# A minibinder for a TIGR03792 family protein

The surface covered by this binder combined β-strands, neighbouring helices and a short loop, with aromatic side chains set among many charged ones. It belonged to a TIGR03792 family protein from unclassified Clostridioides. All structures and effects described here are a model's predictions, plausible but untested by experiment.

Target sequence: MKLKSFERPLFIEELTFRINTELIEKYLQLDYEIWVKGLELLEGFAGSEIWISESNPEEITSIIYWTDYKYYKNIDKDWLSDRKKRMSELMGEGNLEFVRAEHDVNKKYKLREYK

Starting binder, 80 residues: MELEKEFMGFYMDPKNEPSVEELRELARKLKEEIKKLLDPNSPEYKAELAKGPKSEEKLKRLIDRYRGMVRYINSKIRLQ

Here is the predicted structure of the unmutated complex.
Amino acid sequence: MKLKSFERPLFIEELTFRINTELIEKYLQLDYEIWVKGLELLEGFAGSEIWISESNPEEITSIIYWTDYKYYKNIDKDWLSDRKKRMSELMGEGNLEFVRAEHDVNKKYKLREYK
Amino acid sequence: MELEKEFMGFYMDPKNEPSVEELRELARKLKEEIKKLLDPNSPEYKAELAKGPKSEEKLKRLIDRYRGMVRYINSKIRLQ
């Protein structure tokens, strides 16, 4: 797999949840179906990643990259509200609990390519 | 918990765009609650520890979650 390289720092949203670990594969599928499938159609979407902490295996982090804050800011609010509601309903009460979030501007630097 | 519901109402509905002052007030309330939850003499601390097995672990998770809520609020203020 080739790591993407970016000419400018990205706007990054990092969302960490406590997850029922039996449902991690369900979360991965729903993250794609509920979120990424729509987000990848938007201008400025630069990718997403899901990280699972080895030291805290009940924590799952969704990371979303944007080429500029303006594309993140301009996401349709009704769509966002609907997606958050849908995700919460499909995961079920108690299975996905908000822990922390970070909205960092310009923290991710251009990556070197290695061949 | 009233603060948790207030935060989740903000988080779950992006159309709910609180003012900077409303965000600061919510963050202040969360910080006050964290302070109470860390104080062994507070009614809040004692109530959490009385909730049965693994109450200490659950209290630590609650505090961490409230700290995360404060961080989220602060990031939204910064992005204003």
């Amino acid at each position: 797999m080739k790591l993407k390289s970016f000419e400018r720092p990205l706007f990054i949203e990092e969302l960490t949840f406590r997850i029922n670990t039996e449902l991690i594969e369900k979360y991965l599928q729903l993250d794609y179906e509920i979120w990424v499938k729509g987000l990848e159609l938007l201008e400025g979407f630069a990718g997403s990643e899901i990280w699972i902490s080895e030291s805290n295996p009940e924590e799952i982090t969704s990371i979303i990259y944007w080429t500029d804050y303006k594309y993140y800011k301009n996401i349709d609010k009704d769509w966002l509200s609907d997606r958050k509601k849908r995700m919460s309903e499909l995961m079920g009460e108690g299975n996905l609990e908000f822990v922390r979030a970070e909205h960092d501007v310009n923290k991710k630097y251009k990556l070197r390519e290695y061949k | 918990m009233e603060l948790e519901k207030e935060f989740m109402g903000f988080y779950m509905d992006p159309k709910n765009e609180p003012s900077v002052e409303e965000l600061r007030e919510l963050a202040r309330k969360l910080k006050e609650e964290i302070k109470k939850l860390l104080d062994p003499n507070s009614p809040e601390y004692k109530a959490e520890l009385a909730k049965g097995p693994k109450s200490e672990e659950k209290l630590k998770r609650l505090i961490d979650r409230y700290r995360g809520m404060v961080r989220y609020i602060n990031s939204k203020i910064r992005l204003q």

The binder made contact through its first helix, the following loop and its fourth helix. Its Phe7, Tyr11, Met69 and Tyr72 gathered around the target's Phe98, while its Pro14 and Lys15 met the target helix carrying Lys77. Each candidate was compared with the parent sequence, meaning the best design up to that point.

## G68I

G68I decreased predicted affinity. The binder's Gly68, in the fourth helix, had lightly grazed the target strand from Phe98 to Ala101. With isoleucine there, the model could not place the binder reliably, perhaps because a branched side chain held helix and strand apart.

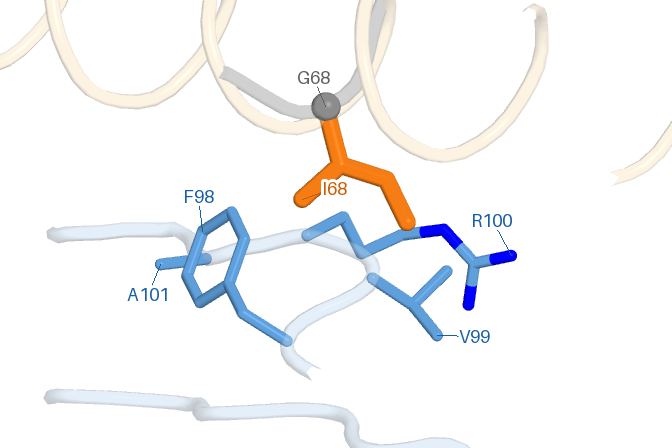
G68I laid onto the parent's pose beside target Phe98 to Ala101, with the old side chain gray, the new one orange and target residues blue. Each close-up shows one of several predicted models, with close polar atoms joined by dashes; the text follows the consensus of the predictions, so the two can differ.

## R61H

Predicted affinity increased with R61H, which joined the parent sequence. Arg61, in the binder's fourth helix, had formed a salt bridge with the target's Glu58 but also pressed against the like-charged Arg18. Histidine, mostly neutral, gave up the bridge and still rested on Arg18, so relief of repulsion is a plausible explanation. Farther along, the binder's Ser75 gained contact with target Glu102, and its Arg78 formed salt bridges with Glu102 and Asp104.

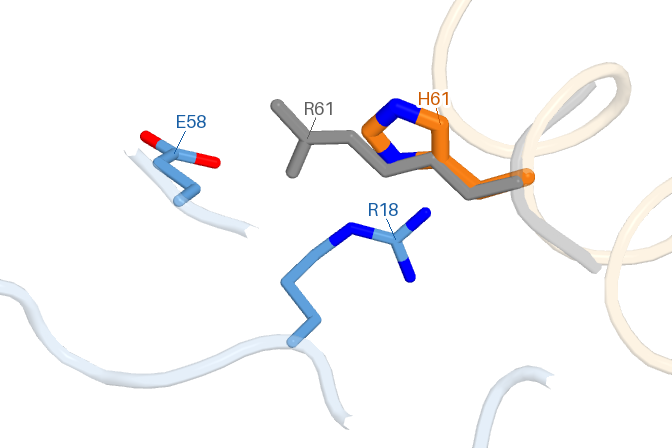
R61H with target Arg18 and Glu58.

## L79D

L79D lowered predicted affinity. Leu79, at the end of the binder's fourth helix, had nestled against the target's Phe11, Tyr69 and His103. Aspartate offered only a hydrogen bond to Tyr69, probably a poor exchange for covering aromatic rings. The binder's loop contacts also shifted, and its Arg65 lost a hydrogen bond to the backbone of target Phe98.

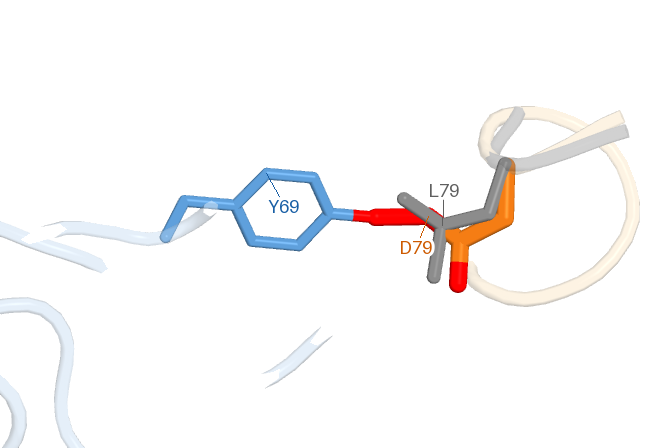
L79D with target Tyr69, the earlier binder laid onto the new pose.

## M8L

The M8L candidate showed a decrease in predicted affinity. Met8, in the binder's first helix, had just reached the target's Phe98, whereas leucine made no lasting contact. Methionine's longer, flexible chain may have mattered, although so faint a contact is thin evidence.

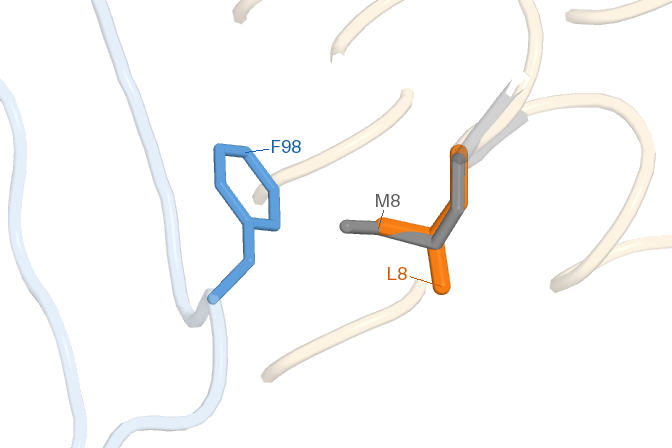
M8L with target Phe98.

## F7P/P14V

Together, F7P and P14V decreased predicted affinity sharply. The binder's Phe7 had leaned on target Phe98, and its Pro14 on Lys77, Leu80 and Ser81; the candidate had no dependable binding arrangement. Proline tends to disrupt helices, and valine would loosen a proline-stiffened loop, but neither substitution was tested alone.

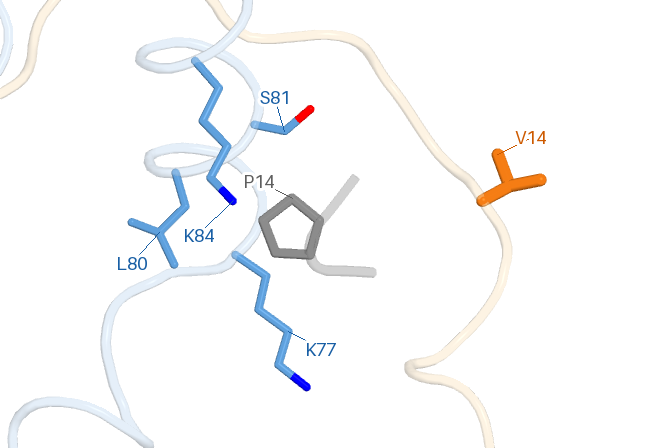
P14V laid onto the parent's pose, with target Lys77, Leu80, Ser81 and Lys84.

## G68N

A large decrease in predicted affinity followed G68N. As with isoleucine, replacing the glycine beside the target strand left the binder's placement uncertain. Since a polar and a nonpolar residue both had this effect, lack of space seemed a likelier cause than polarity.

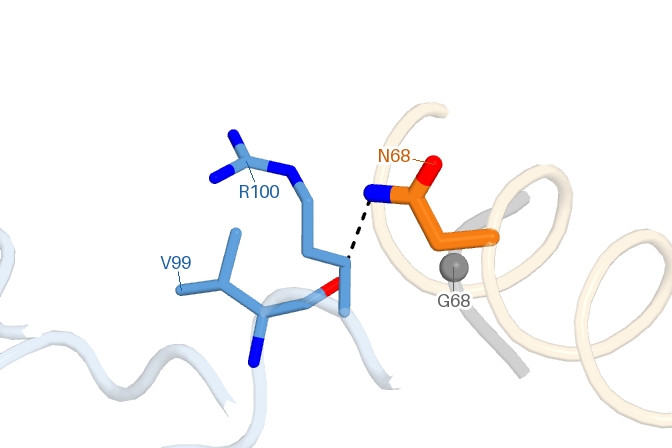
G68N with target Val99 and Arg100.

## M12L/M69R

Predicted affinity fell steeply with M12L/M69R. Met12, in the binder's first helix, had lain against target Lys84, and Met69, in the fourth, against Phe98. No trustworthy complex emerged for the candidate. A charge in the nonpolar cluster around Phe98 could have been costly, but the leucine may also have contributed.

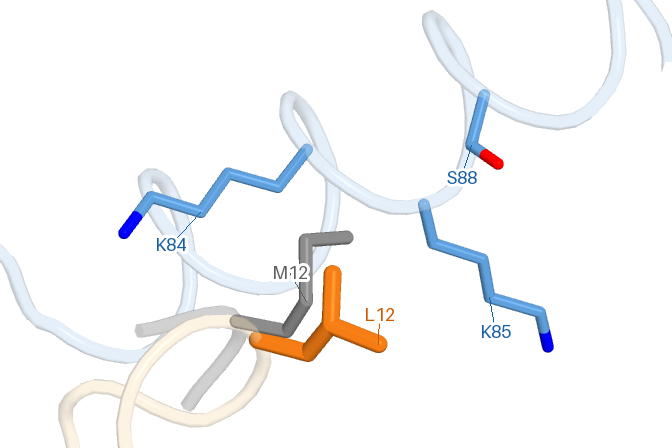
M12L with target Lys84, Lys85 and Ser88.

## L3I

L3I increased predicted affinity and was carried forward. Neither leucine nor isoleucine at this position, near the start of the binder's first helix, kept contact with the target, so the interface did not explain the gain.

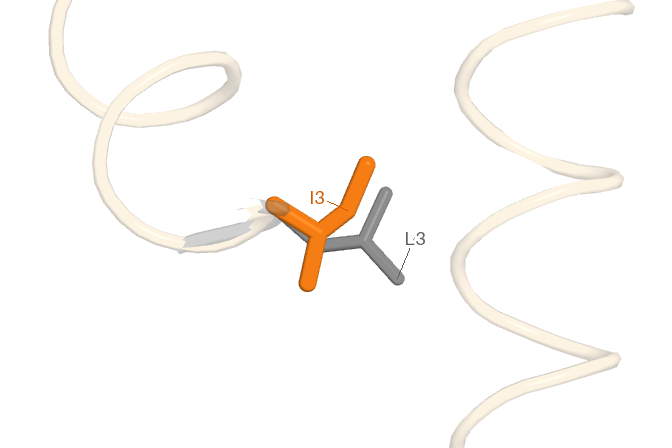
L3I, with no target residue near enough to be drawn.

## R71L

With R71L, predicted affinity rose, and the candidate became the parent sequence. Arg71, in the binder's fourth helix, had made a salt bridge with target Glu102 while sitting close to the positive Arg100. Leucine lay against both. Long charged side chains have nonpolar stems, and covering these without a competing charge may have been worth more than the bridge.

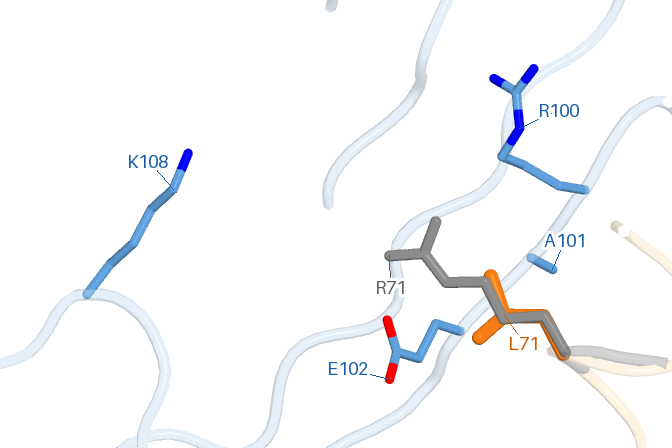
R71L with target Arg100, Ala101, Glu102 and Lys108.

## G68A

G68A caused a large decrease in predicted affinity. Alanine adds only a methyl group and normally suits helices better than glycine, yet the model again found no reliable fit. This suggested that the binder's helix passed too close to the target's Val99 and Arg100 to leave room for any side chain.

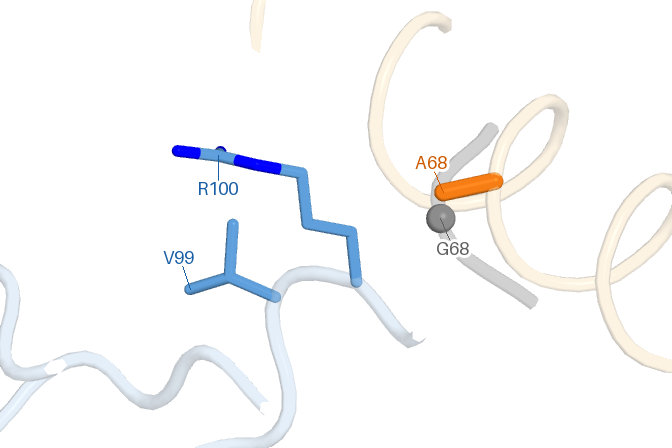
G68A with target Val99 and Arg100.

## L79M

Predicted affinity decreased with L79M. Methionine touched the same target residues as leucine had, Phe11, Tyr69 and His103, but the binder's Ser75 lost its hydrogen bond to the His103 backbone. Nonpolar character alone was apparently insufficient, and leucine's compact, branched shape may have seated the helix better.

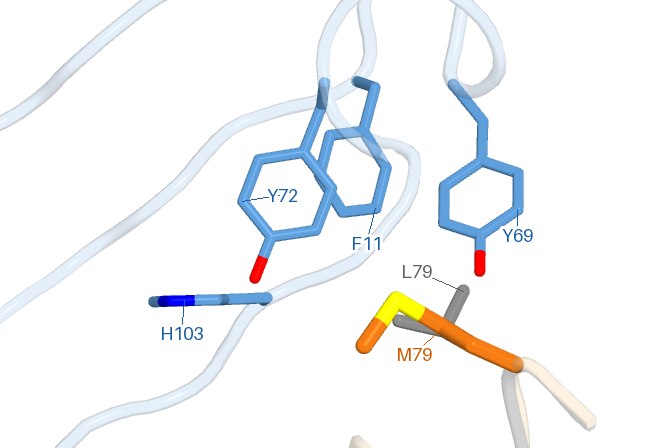
L79M with target Phe11, Tyr69, Tyr72 and His103.

## R78Y

R78Y brought predicted affinity down markedly. Arg78, near the end of the binder's fourth helix, had formed salt bridges with the target's Glu102 and Asp104, whereas tyrosine only brushed Asp104. The binder's Pro14, Leu71 and Ser75 each lost a contact too. This acidic patch seemed to call for a positive partner.

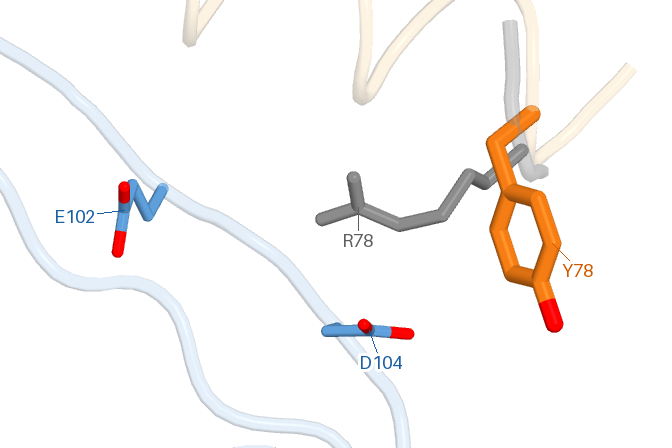
R78Y with target Glu102 and Asp104.

## D64E/S75D

The pair D64E/S75D increased predicted affinity, and both fourth-helix substitutions were kept. The binder's Asp64 had scarcely touched target Val99; the longer glutamate reached Arg18 to form a salt bridge, despite approaching the like-charged Glu59. Asp75 retained serine's hydrogen bond to the backbone of target His103 and rested against that residue instead of Glu102.

The binder's Arg78 and Leu79 gained hydrogen bonds to target His103 and Tyr69, respectively, while some contacts lapsed, including that of Leu71 with target Arg100. The gain could not be assigned to either substitution alone.

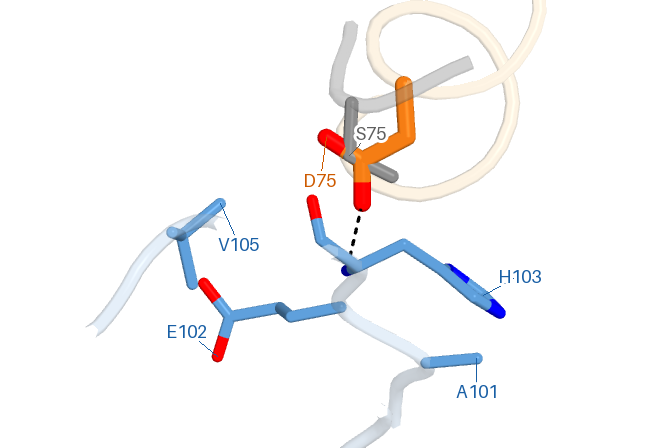
S75D with target Ala101, Glu102, His103 and Val105.

## L71R

Restoring arginine through L71R decreased predicted affinity. A salt bridge with target Glu102 replaced leucine's contact with that residue, and the binder's Pro14 shifted from target Lys77 to Lys84. Leucine was thus favored in two backgrounds, possibly because an exposed salt bridge gains little over contact with water.

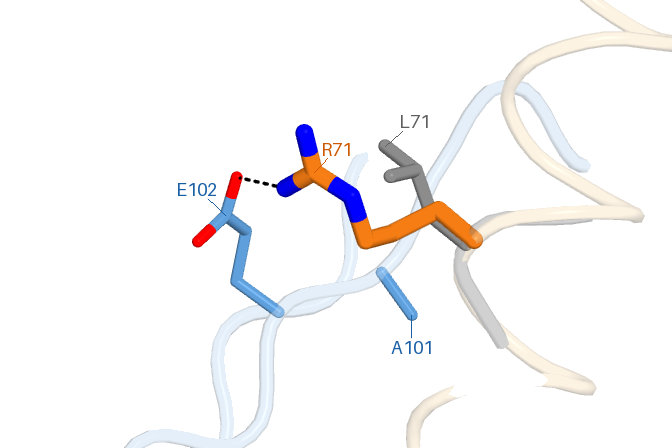
L71R with target Ala101 and Glu102.

## L79K

For L79K, the decrease in predicted affinity was large. Like leucine, lysine lay against the target's Phe11 and Tyr69, and it added a hydrogen bond to the His103 backbone. However, the binder's Asp75 and Arg78 lost their bonds to that backbone, and its Lys76 lost one to target Tyr72. As with aspartate and methionine, departing from leucine appeared to unsettle the surrounding interface.

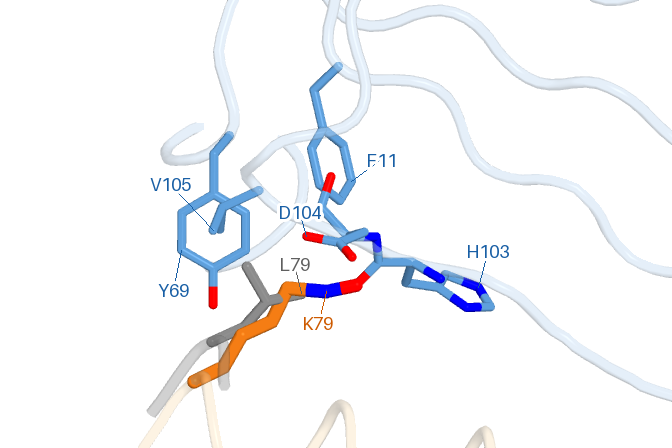
L79K with target Phe11, Tyr69, His103, Asp104 and Val105.

## K76Q

K76Q reduced predicted affinity. Lys76, in the binder's fourth helix, had donated a hydrogen bond to the target's Tyr72. The shorter, neutral glutamine only skimmed Tyr72 and His103, and a new bond between binder Asp13 and target Ser81 apparently did not compensate.

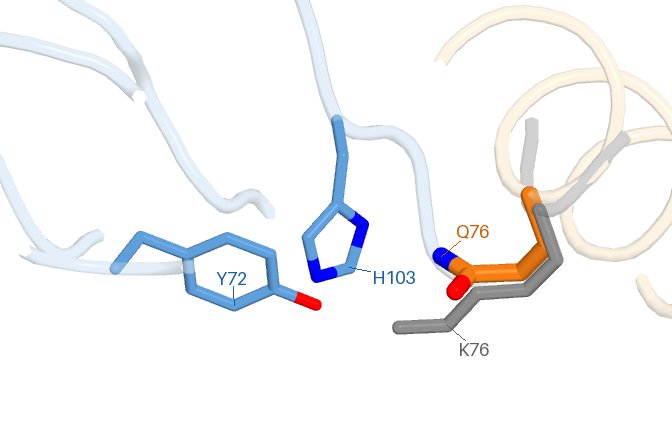
K76Q with target Tyr72 and His103.

## The final design

The best design was the D64E/S75D candidate, carrying L3I/R61H/D64E/R71L/S75D in all. Its predicted affinity was far higher than that of the starting binder, and its interface was modelled with confidence.

Final sequence: MEIEKEFMGFYMDPKNEPSVEELRELARKLKEEIKKLLDPNSPEYKAELAKGPKSEEKLKHLIERYRGMVLYINDKIRLQ

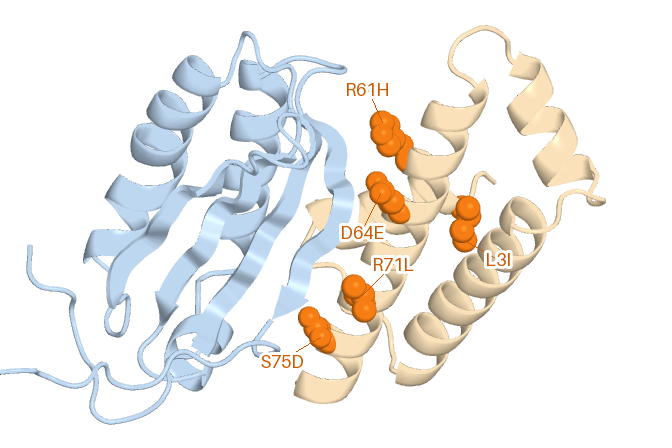
The final complex, with the target pale blue, the binder pale orange and side chains that differ from the start as orange spheres.

## What the target wants from a binder

The predictions favored a nonpolar cluster around target Phe98, formed by the binder's Phe7, Met8, Tyr11 and Met69, with Met12 and Pro14 against the adjacent target helix. They strongly favored glycine at binder position 68, where the fourth helix passed the target strand. At that helix's end, they favored Lys76 for its bond to target Tyr72, Arg78 facing the acidic Glu102 and Asp104, and Leu79 against Phe11 and Tyr69.

Near the target's arginines, the binder's His61 and Leu71 were preferred to arginine, even at the cost of salt bridges. Glu64 and Asp75 were supported only as a pair, and Ile3 helped for no evident reason. The predictions argued against any side chain at position 68, charged or unbranched replacements for Leu79, loss of the positive residues at 76 and 78, and proline or added charge in the cluster around Phe98, although those last changes were seen only alongside other substitutions.